Scientist: The target is an Hsp20/alpha crystallin family protein from Calditrichota bacterium: MTDPKHHSLKPATSTSLQLISPVRADLLPRPRYYLVPEVEIIATAQEILLIIDMPGVPDEWLDVVLDRDQLTVEGIVRMPAEIAANERHFFAFRRQFRIEESIDRRKVSGSFRDGELRIHLPRQDGAKPVKIRIK

The starting binder is a nanobody: QVQLQESGGGSVQAGGSLRLSCVASGSISRIIARDWYRQAPGKQRELVAGINSYGSTDYGDFVKGRFTISRDNAKNTVYLQMDSLKPEDTAVYYCAAIVLTRRGVITLYWGHGTQVTVSS

The two are predicted to dock like this:
């Protein structure tokens, strides 16, 4: 069995950041509690990668919005059926990030699997190091 | 695994006060909320009050400012201060702990309950 090596900035992910948003937070009852997700930030010369841990959030209850330089992530956590509660008795993960001007907003992509959200923020070409060959 | 033990229940006349306590022990690090529920005979269990790990609180609509939830993290204890008690508050009161695992599963642990009786 061979493990694939993933270091590419071109995973086979759709524009899931935009496609998941039909169920936006402004259309849902406000959650009883907000949870702060754990985040890992990996910065290279080519991109910034955000790895956001949101266990218990199903795909259809994830909302990711980039508005100007503000990236907002919100995911609703399922409640056990045995809790008889009003429509606000649920939890939501929520975190906001300010995106650097050096990021090419047109190339932002993401994927969500097993409660882990990965957001790729590629740097603009002018912000990347250039190797200069000396003859 | 979380164990919960309620105390402070009893009998009181209408207009009186009681303070319920719930001590948590065991694997408490993943508790995301501590709640009080109540159940009167023939009725469904209903939320009275809750407090999350950040200190944010919520109350059932029937509470109308009469009850206050609080916590003492050093003792792993939550409290329910019940003032201006009415006969309709008569019920068994249960504390609950809500745990969110890293696998994304919400698990609910219940105490054994403590009886509150409010007489006219």
């Amino acid at each position: 069995m061979t493990d694939p090596k993933h270091h590419s900035l071109k995973p086979a992910t759709s524009t899931s950041l935009q496609l998941i948003s039909p169920v936006r937070a402004d259309l849902l009852p406000r959650p009883r509690y907000y949870l702060v997700p754990e985040v890992e930030i990996i910065a290279t010369a080519q991109e910034i990668l955000l790895i956001i841990d949101m266990p218990g959030v199903p795909d259809e209850w994830l909302d990711v919005v980039l508005d100007r330089d503000q990236l907002t992530v919100e995911g609703i956590v399922r409640m056990p059926a045995e809790i008889a509660a009003n429509e606000r008795h649920f939890f939501a993960f929520r975190r906001q990030f300010r995106i650097e001007e050096s990021i090419d907003r047109r190339k932002v992509s993401g994927s969500f699997r097993d409660g882990e959200l990965r957001i790729h923020l590629p740097r603009q070409d002018g912000a990347k190091p250039v190797k200069i060959r000396i003859k | 695994q979380v164990q919960l033990q309620e105390s402070g229940g009893g009998s009181v006349q209408a207009g009186g006060s009681l303070r319920l306590s719930c001590v948590a022990s065991g694997s408490i690090s993943r508790i995301i909320a501590r709640d009080w529920y109540r159940q009167a005979p023939g009725k469904q269990r209903e939320l009275v009050a809750g407090i999350n790990s950040y200190g944010s609180t919520d109350y059932g609509d029937f509470v109308k400012g009469r009850f206050t939830i609080s916590r003492d993290n050093a003792k792993n204890t939550v409290y329910l201060q019940m003032d201006s008690l009415k006969p309709e508050d008569t019920a068994v009161y249960y504390c609950a702990a809500i745990v969110l695992t890293r696998r994304g599963v919400i698990t609910l642990y219940w105490g054994h309950g403590t009886q509150v009786t409010v007489s006219s």

How does it sit?

Colleague: All structures and outcomes here are computed, not measured. Numbering runs sequentially along each chain. The binder's CDR1 rests on target Tyr33 and Phe91, CDR2 follows target residues 32 to 36, and CDR3 covers target Val77, Met79, Pro80, Ile83, Phe91 and Phe93. Binder Asp35 and Asp58 form salt bridges with target Arg32.

Scientist: Changes are to the binder, each variant built on the best so far, the parent sequence. What do N52A, S56T and G104N do?

Colleague: Computed binding goes down. Binder Asn52 had rested on target Tyr33, while the other two positions only grazed the target. Alanine may leave Tyr33 less covered, but no reliable pose emerges to confirm that.

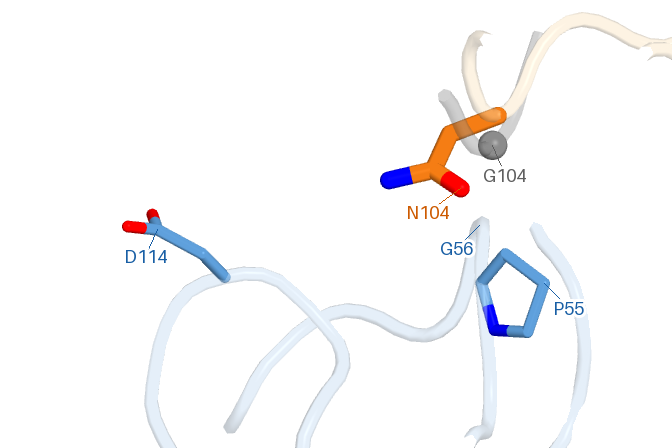
G104N near target Pro55, Gly56 and Asp114, with the old side chain gray, the new one orange and target residues blue. The close-ups each come from a single predicted structure, whose polar contacts are dashed; the description keeps to bonds found in a majority of the models.

Scientist: And A33S, T107I and L108M?

Colleague: Computed binding goes up, making this the parent sequence. Binder Ser33 keeps alanine's contact with target Phe91 but loses target Tyr33. Binder Met108 meets target Ile83 as leucine did, and position 107 has no lasting contact either way. These contacts don't explain the gain.

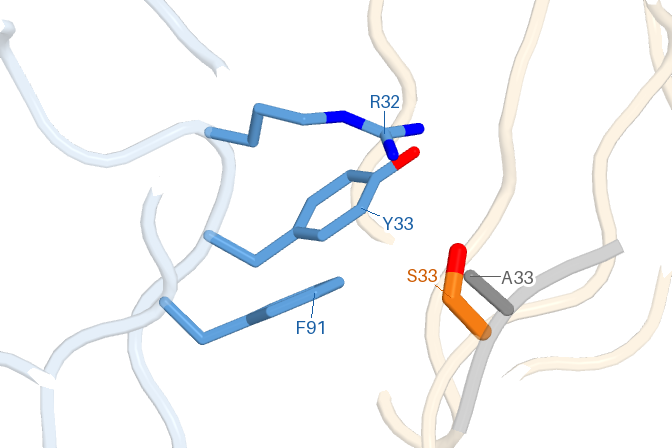
A33S beside target Arg32, Tyr33 and Phe91.

Scientist: What about N52I and Y54S in CDR2?

Colleague: Up goes computed binding, and both carry forward. Binder Ile52 touches target Phe91 as well as Tyr33, plausibly because a nonpolar side chain suits these rings. Binder Ser54 gives up tyrosine's contacts with target Leu35 and Val36 and hydrogen-bonds to the backbone of target Tyr34. The pose shifts, and binder Asp35 leaves target Arg32.

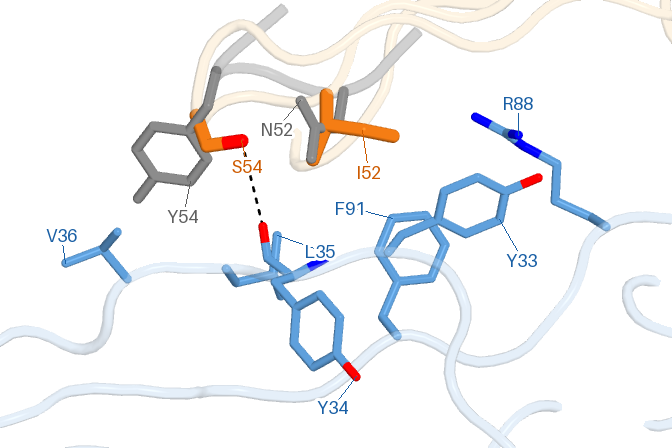
N52I and Y54S with target Tyr33, Tyr34, Leu35, Val36, Arg88 and Phe91.

Scientist: How do S33L and L100I fare?

Colleague: They raise computed binding and join the parent sequence. Binder Leu33 stays on target Phe91, and Ile100 keeps target Pro55 and Phe93 while losing Val77. The gain may be indirect, since binder Arg30 now lies against target Phe93 and forms a salt bridge with target Glu38.

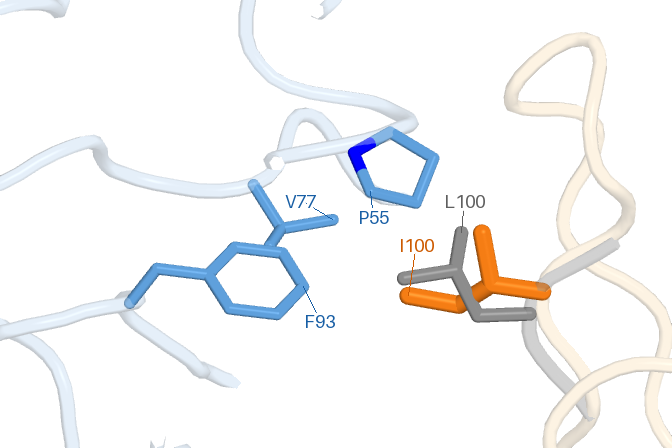
L100I beside target Pro55, Val77 and Phe93.

Scientist: Suppose CDR2 takes G50K, S53F and S54F.

Colleague: Computed binding goes down sharply. The small original residues only brushed target Arg88, Leu35 and Tyr34, respectively. Three bulky replacements may crowd the interface, and lysine could repel that arginine, but there is no dependable pose to check.

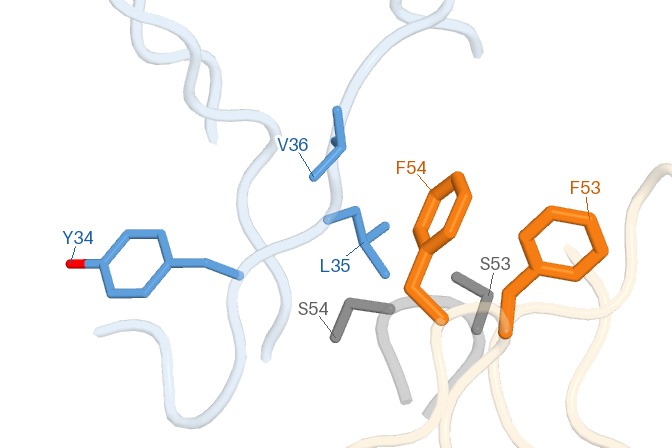
S54F and S53F laid onto the earlier design's pose, near target Tyr34, Leu35 and Val36.

Scientist: What happens with S53R, D58E and I106F?

Colleague: Computed binding falls. Binder Phe106 adds target Arg78, Ile83 and Phe91 to isoleucine's contacts, while Arg53 only skims the surface. Binder Glu58 keeps the salt bridge to target Arg32 but loses the one to Arg88. The pose shifts and binder Arg30 loses its partners, so the ring's wider reach may not cover the losses.

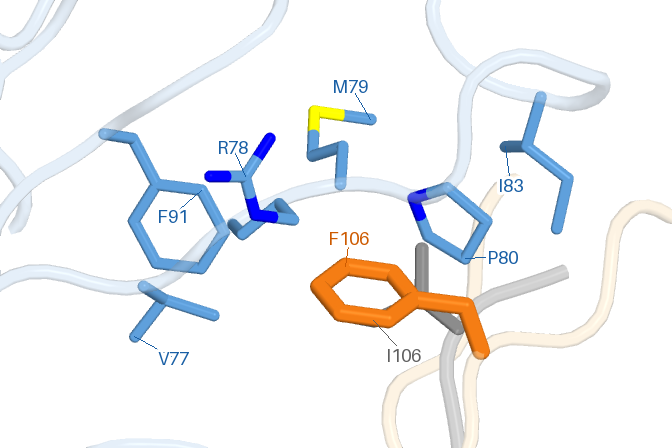
I106F among target Val77, Arg78, Met79, Pro80, Ile83 and Phe91.

Scientist: And R102L with I106L in CDR3?

Colleague: There is a large drop in computed binding. Binder Arg102 had only grazed target Pro55, whereas Ile106 sat on target Val77, Met79 and Pro80. Without a trustworthy new pose, the contacts cannot say which change matters.

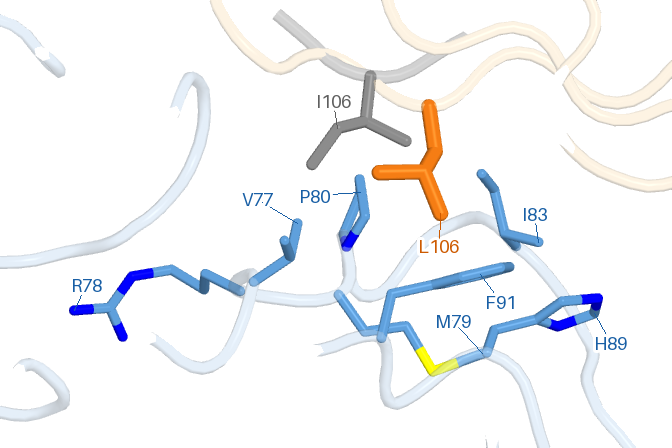
I106L with target Val77, Arg78, Met79, Pro80, Ile83, His89 and Phe91.

Scientist: What comes of R30G, I52N and I98P?

Colleague: Computed binding goes far down. Binder Gly30 loses target Glu38 and Phe93, Asn52 hardly reaches target Tyr33, and Pro98 keeps target Phe91 but drops Met79 and His89. Proline may also distort the base of CDR3. The pose shifts, breaking binder Tyr37's hydrogen bonds to target Asn86 and Arg88.

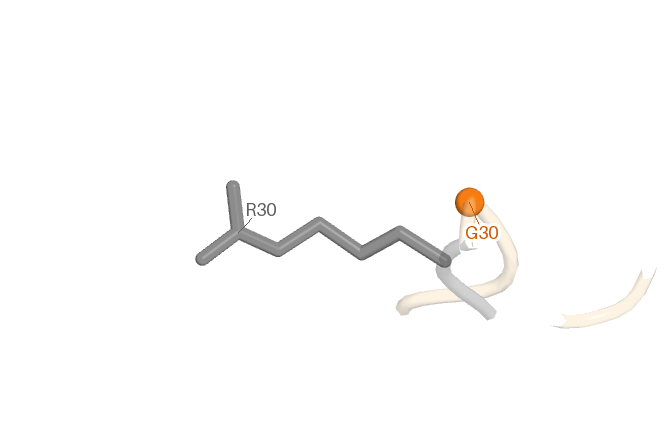
R30G, with the old binder laid onto the new pose and no target residue close enough to draw.

Scientist: How about R30G with I32L?

Colleague: That lowers computed binding steeply. Binder Gly30 again has no stable contact, while Leu32 keeps isoleucine's partners, target Leu35 and Phe91. Binder Ile98 loses target Phe91 and Ile100 loses target Phe93, suggesting that these CDR1 changes unsettle CDR3.

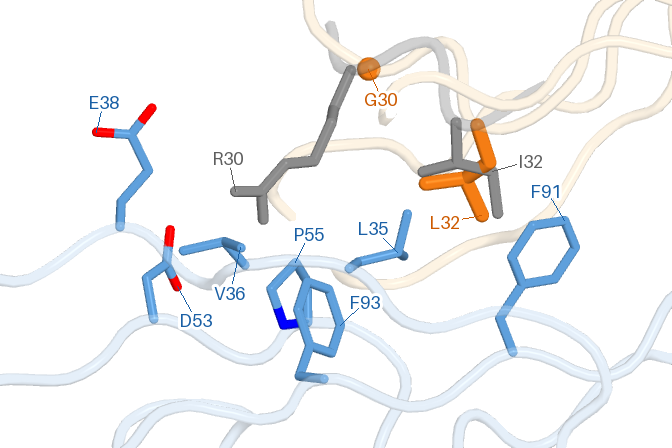
R30G and I32L with target Leu35, Val36, Glu38, Asp53, Pro55, Phe91 and Phe93.

Scientist: What do D35G, S53R and R102F give?

Colleague: Computed binding goes down. Binder Gly35 has no carboxylate to pair with target Arg88, and binder Arg30 loses its contacts too. Binder Arg53 and Phe102 touch the target only lightly, so probably offer little in return.

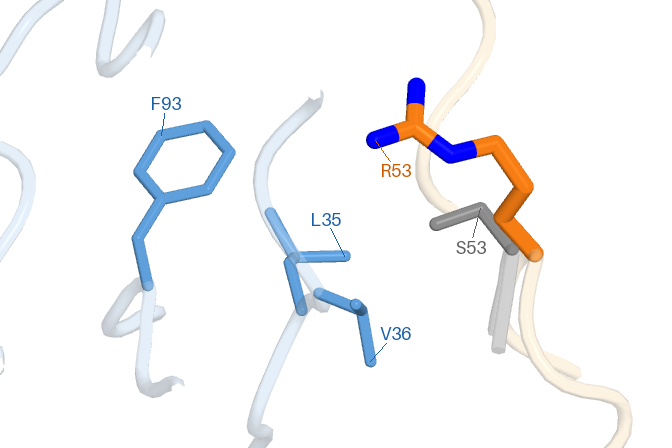
S53R near target Leu35, Val36 and Phe93.

Scientist: And G50D with M108I?

Colleague: Computed binding drops a long way. Binder Asp50 gains a hydrogen bond to target Tyr33 and touches target His89. Binder Ile108 keeps target Ile83 but trades His89 for Pro80 and Glu82, and binder Arg30 disengages. Burying a charge at position 50 may cost more than the new bond repays.

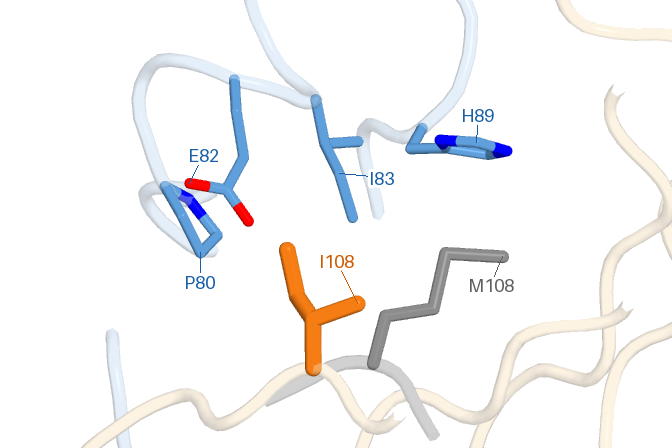
M108I with target Pro80, Glu82, Ile83 and His89.

Scientist: Where do L33S, G50T and I106L lead?

Colleague: Computed binding goes up, and this becomes the parent sequence. Binder Thr50, small and uncharged, rests on target Tyr33 and hydrogen-bonds to target Arg88. Binder Ser33 and Leu106 keep their predecessors' contacts. In the framework, binder Tyr37 and Leu47 gain hydrogen bonds with target Asn86 and Glu87. Binder Arg30 loses its contacts here too, so they appear dispensable, and I106L is evidently tolerated in this company.

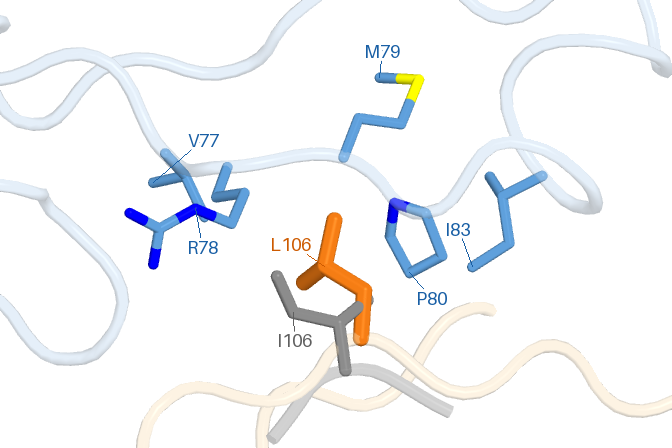
I106L beside target Val77, Arg78, Met79, Pro80 and Ile83.

Scientist: What about I32V, D58N and L106F?

Colleague: They send computed binding down sharply. Neutral binder Asn58 loses the salt bridge to target Arg32 and the hydrogen bond to target Tyr33, a plausible cause. Binder Val32 keeps its partners and Phe106 adds target Ile83 and Phe91, but binder Tyr37 comes off target Asn86.

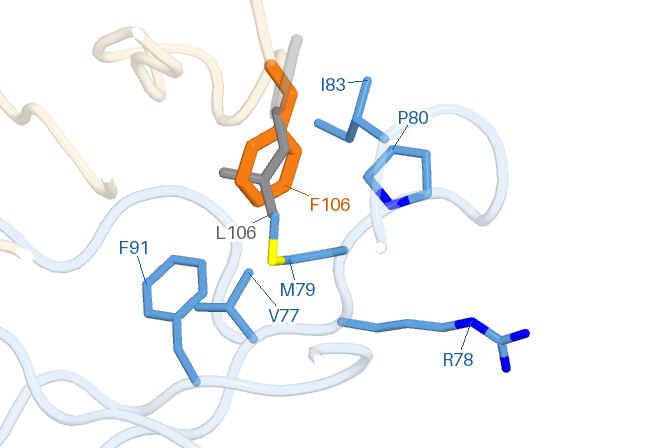
L106F among target Val77, Arg78, Met79, Pro80, Ile83 and Phe91.

Scientist: How do S33D and I100V compare?

Colleague: Computed binding goes down heavily, and no convincing pose remains. Binder Asp33 would put a charge where serine met target Phe91, and the shorter Val100 might cover target Pro55 and Phe93 less well. Both are inferences from the old contacts.

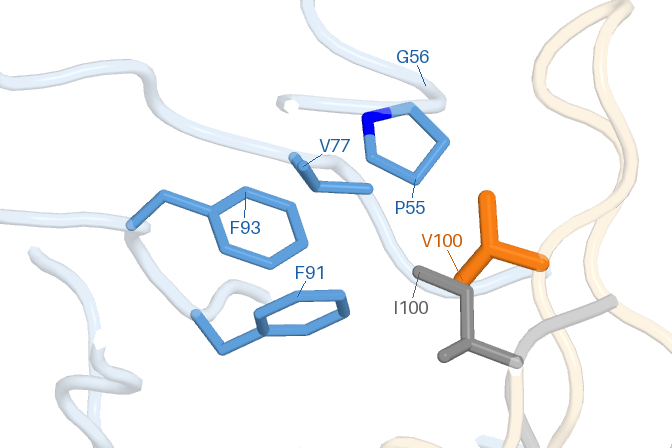
I100V with target Pro55, Gly56, Val77, Phe91 and Phe93.

Scientist: And I52N with L106I?

Colleague: The fall in computed binding is large. Binder Asn52 keeps target Tyr33 but loses Phe91, and Ile106 loses target Val77. The pose shifts, taking binder Ser33 off target Phe91 and Tyr37 off target Asn86. Both residues were in the starting design, so their fit seems to depend on their surroundings.

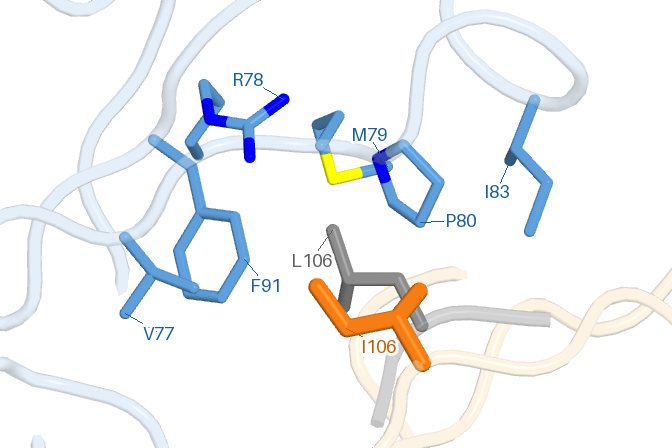
L106I with target Val77, Arg78, Met79, Pro80, Ile83 and Phe91.

Scientist: Which design is best overall?

Colleague: The one carrying A33S, G50T, N52I, Y54S, L100I, I106L, T107I and L108M. Its computed binding is far above the start's, with a confidently predicted interface: QVQLQESGGGSVQAGGSLRLSCVASGSISRIISRDWYRQAPGKQRELVATIISSGSTDYGDFVKGRFTISRDNAKNTVYLQMDSLKPEDTAVYYCAAIVITRRGVLIMYWGHGTQVTVSS

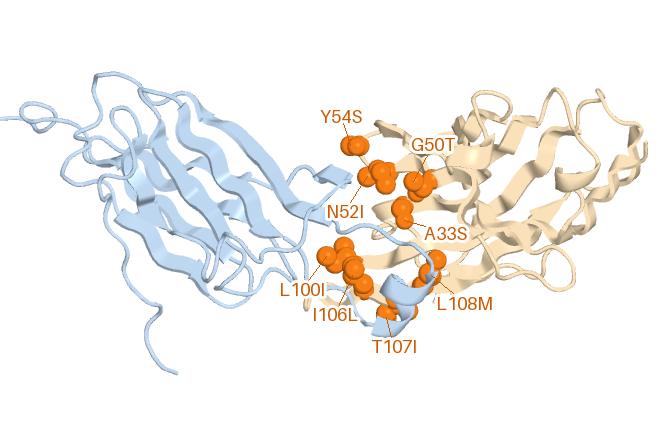
The whole final complex, with the target pale blue, the binder pale orange and side chains that differ from the start as orange spheres.

Scientist: So what does this target want?

Colleague: The changes came in groups, so individual credit is uncertain. The predictions favor aliphatic side chains on its nonpolar surface: binder Ile32, Ile52 and Ile98, with Ser33, around target Phe91; Ile100 on target Pro55 and Phe93; Leu106 on target Val77, Met79 and Pro80; and Met108 on target Ile83.

At the polar edge, they favor binder Asp35 and Asp58 opposite target Arg88 and Arg32, Thr50 between target Tyr33 and Arg88, and Tyr37 on target Asn86.

They weigh against variants that replace either aspartate, put a charge at binder position 33 or 50, add bulk at 53, return asparagine to 52, or place proline at 98 or phenylalanine at 106, even when that ring touches more of the target.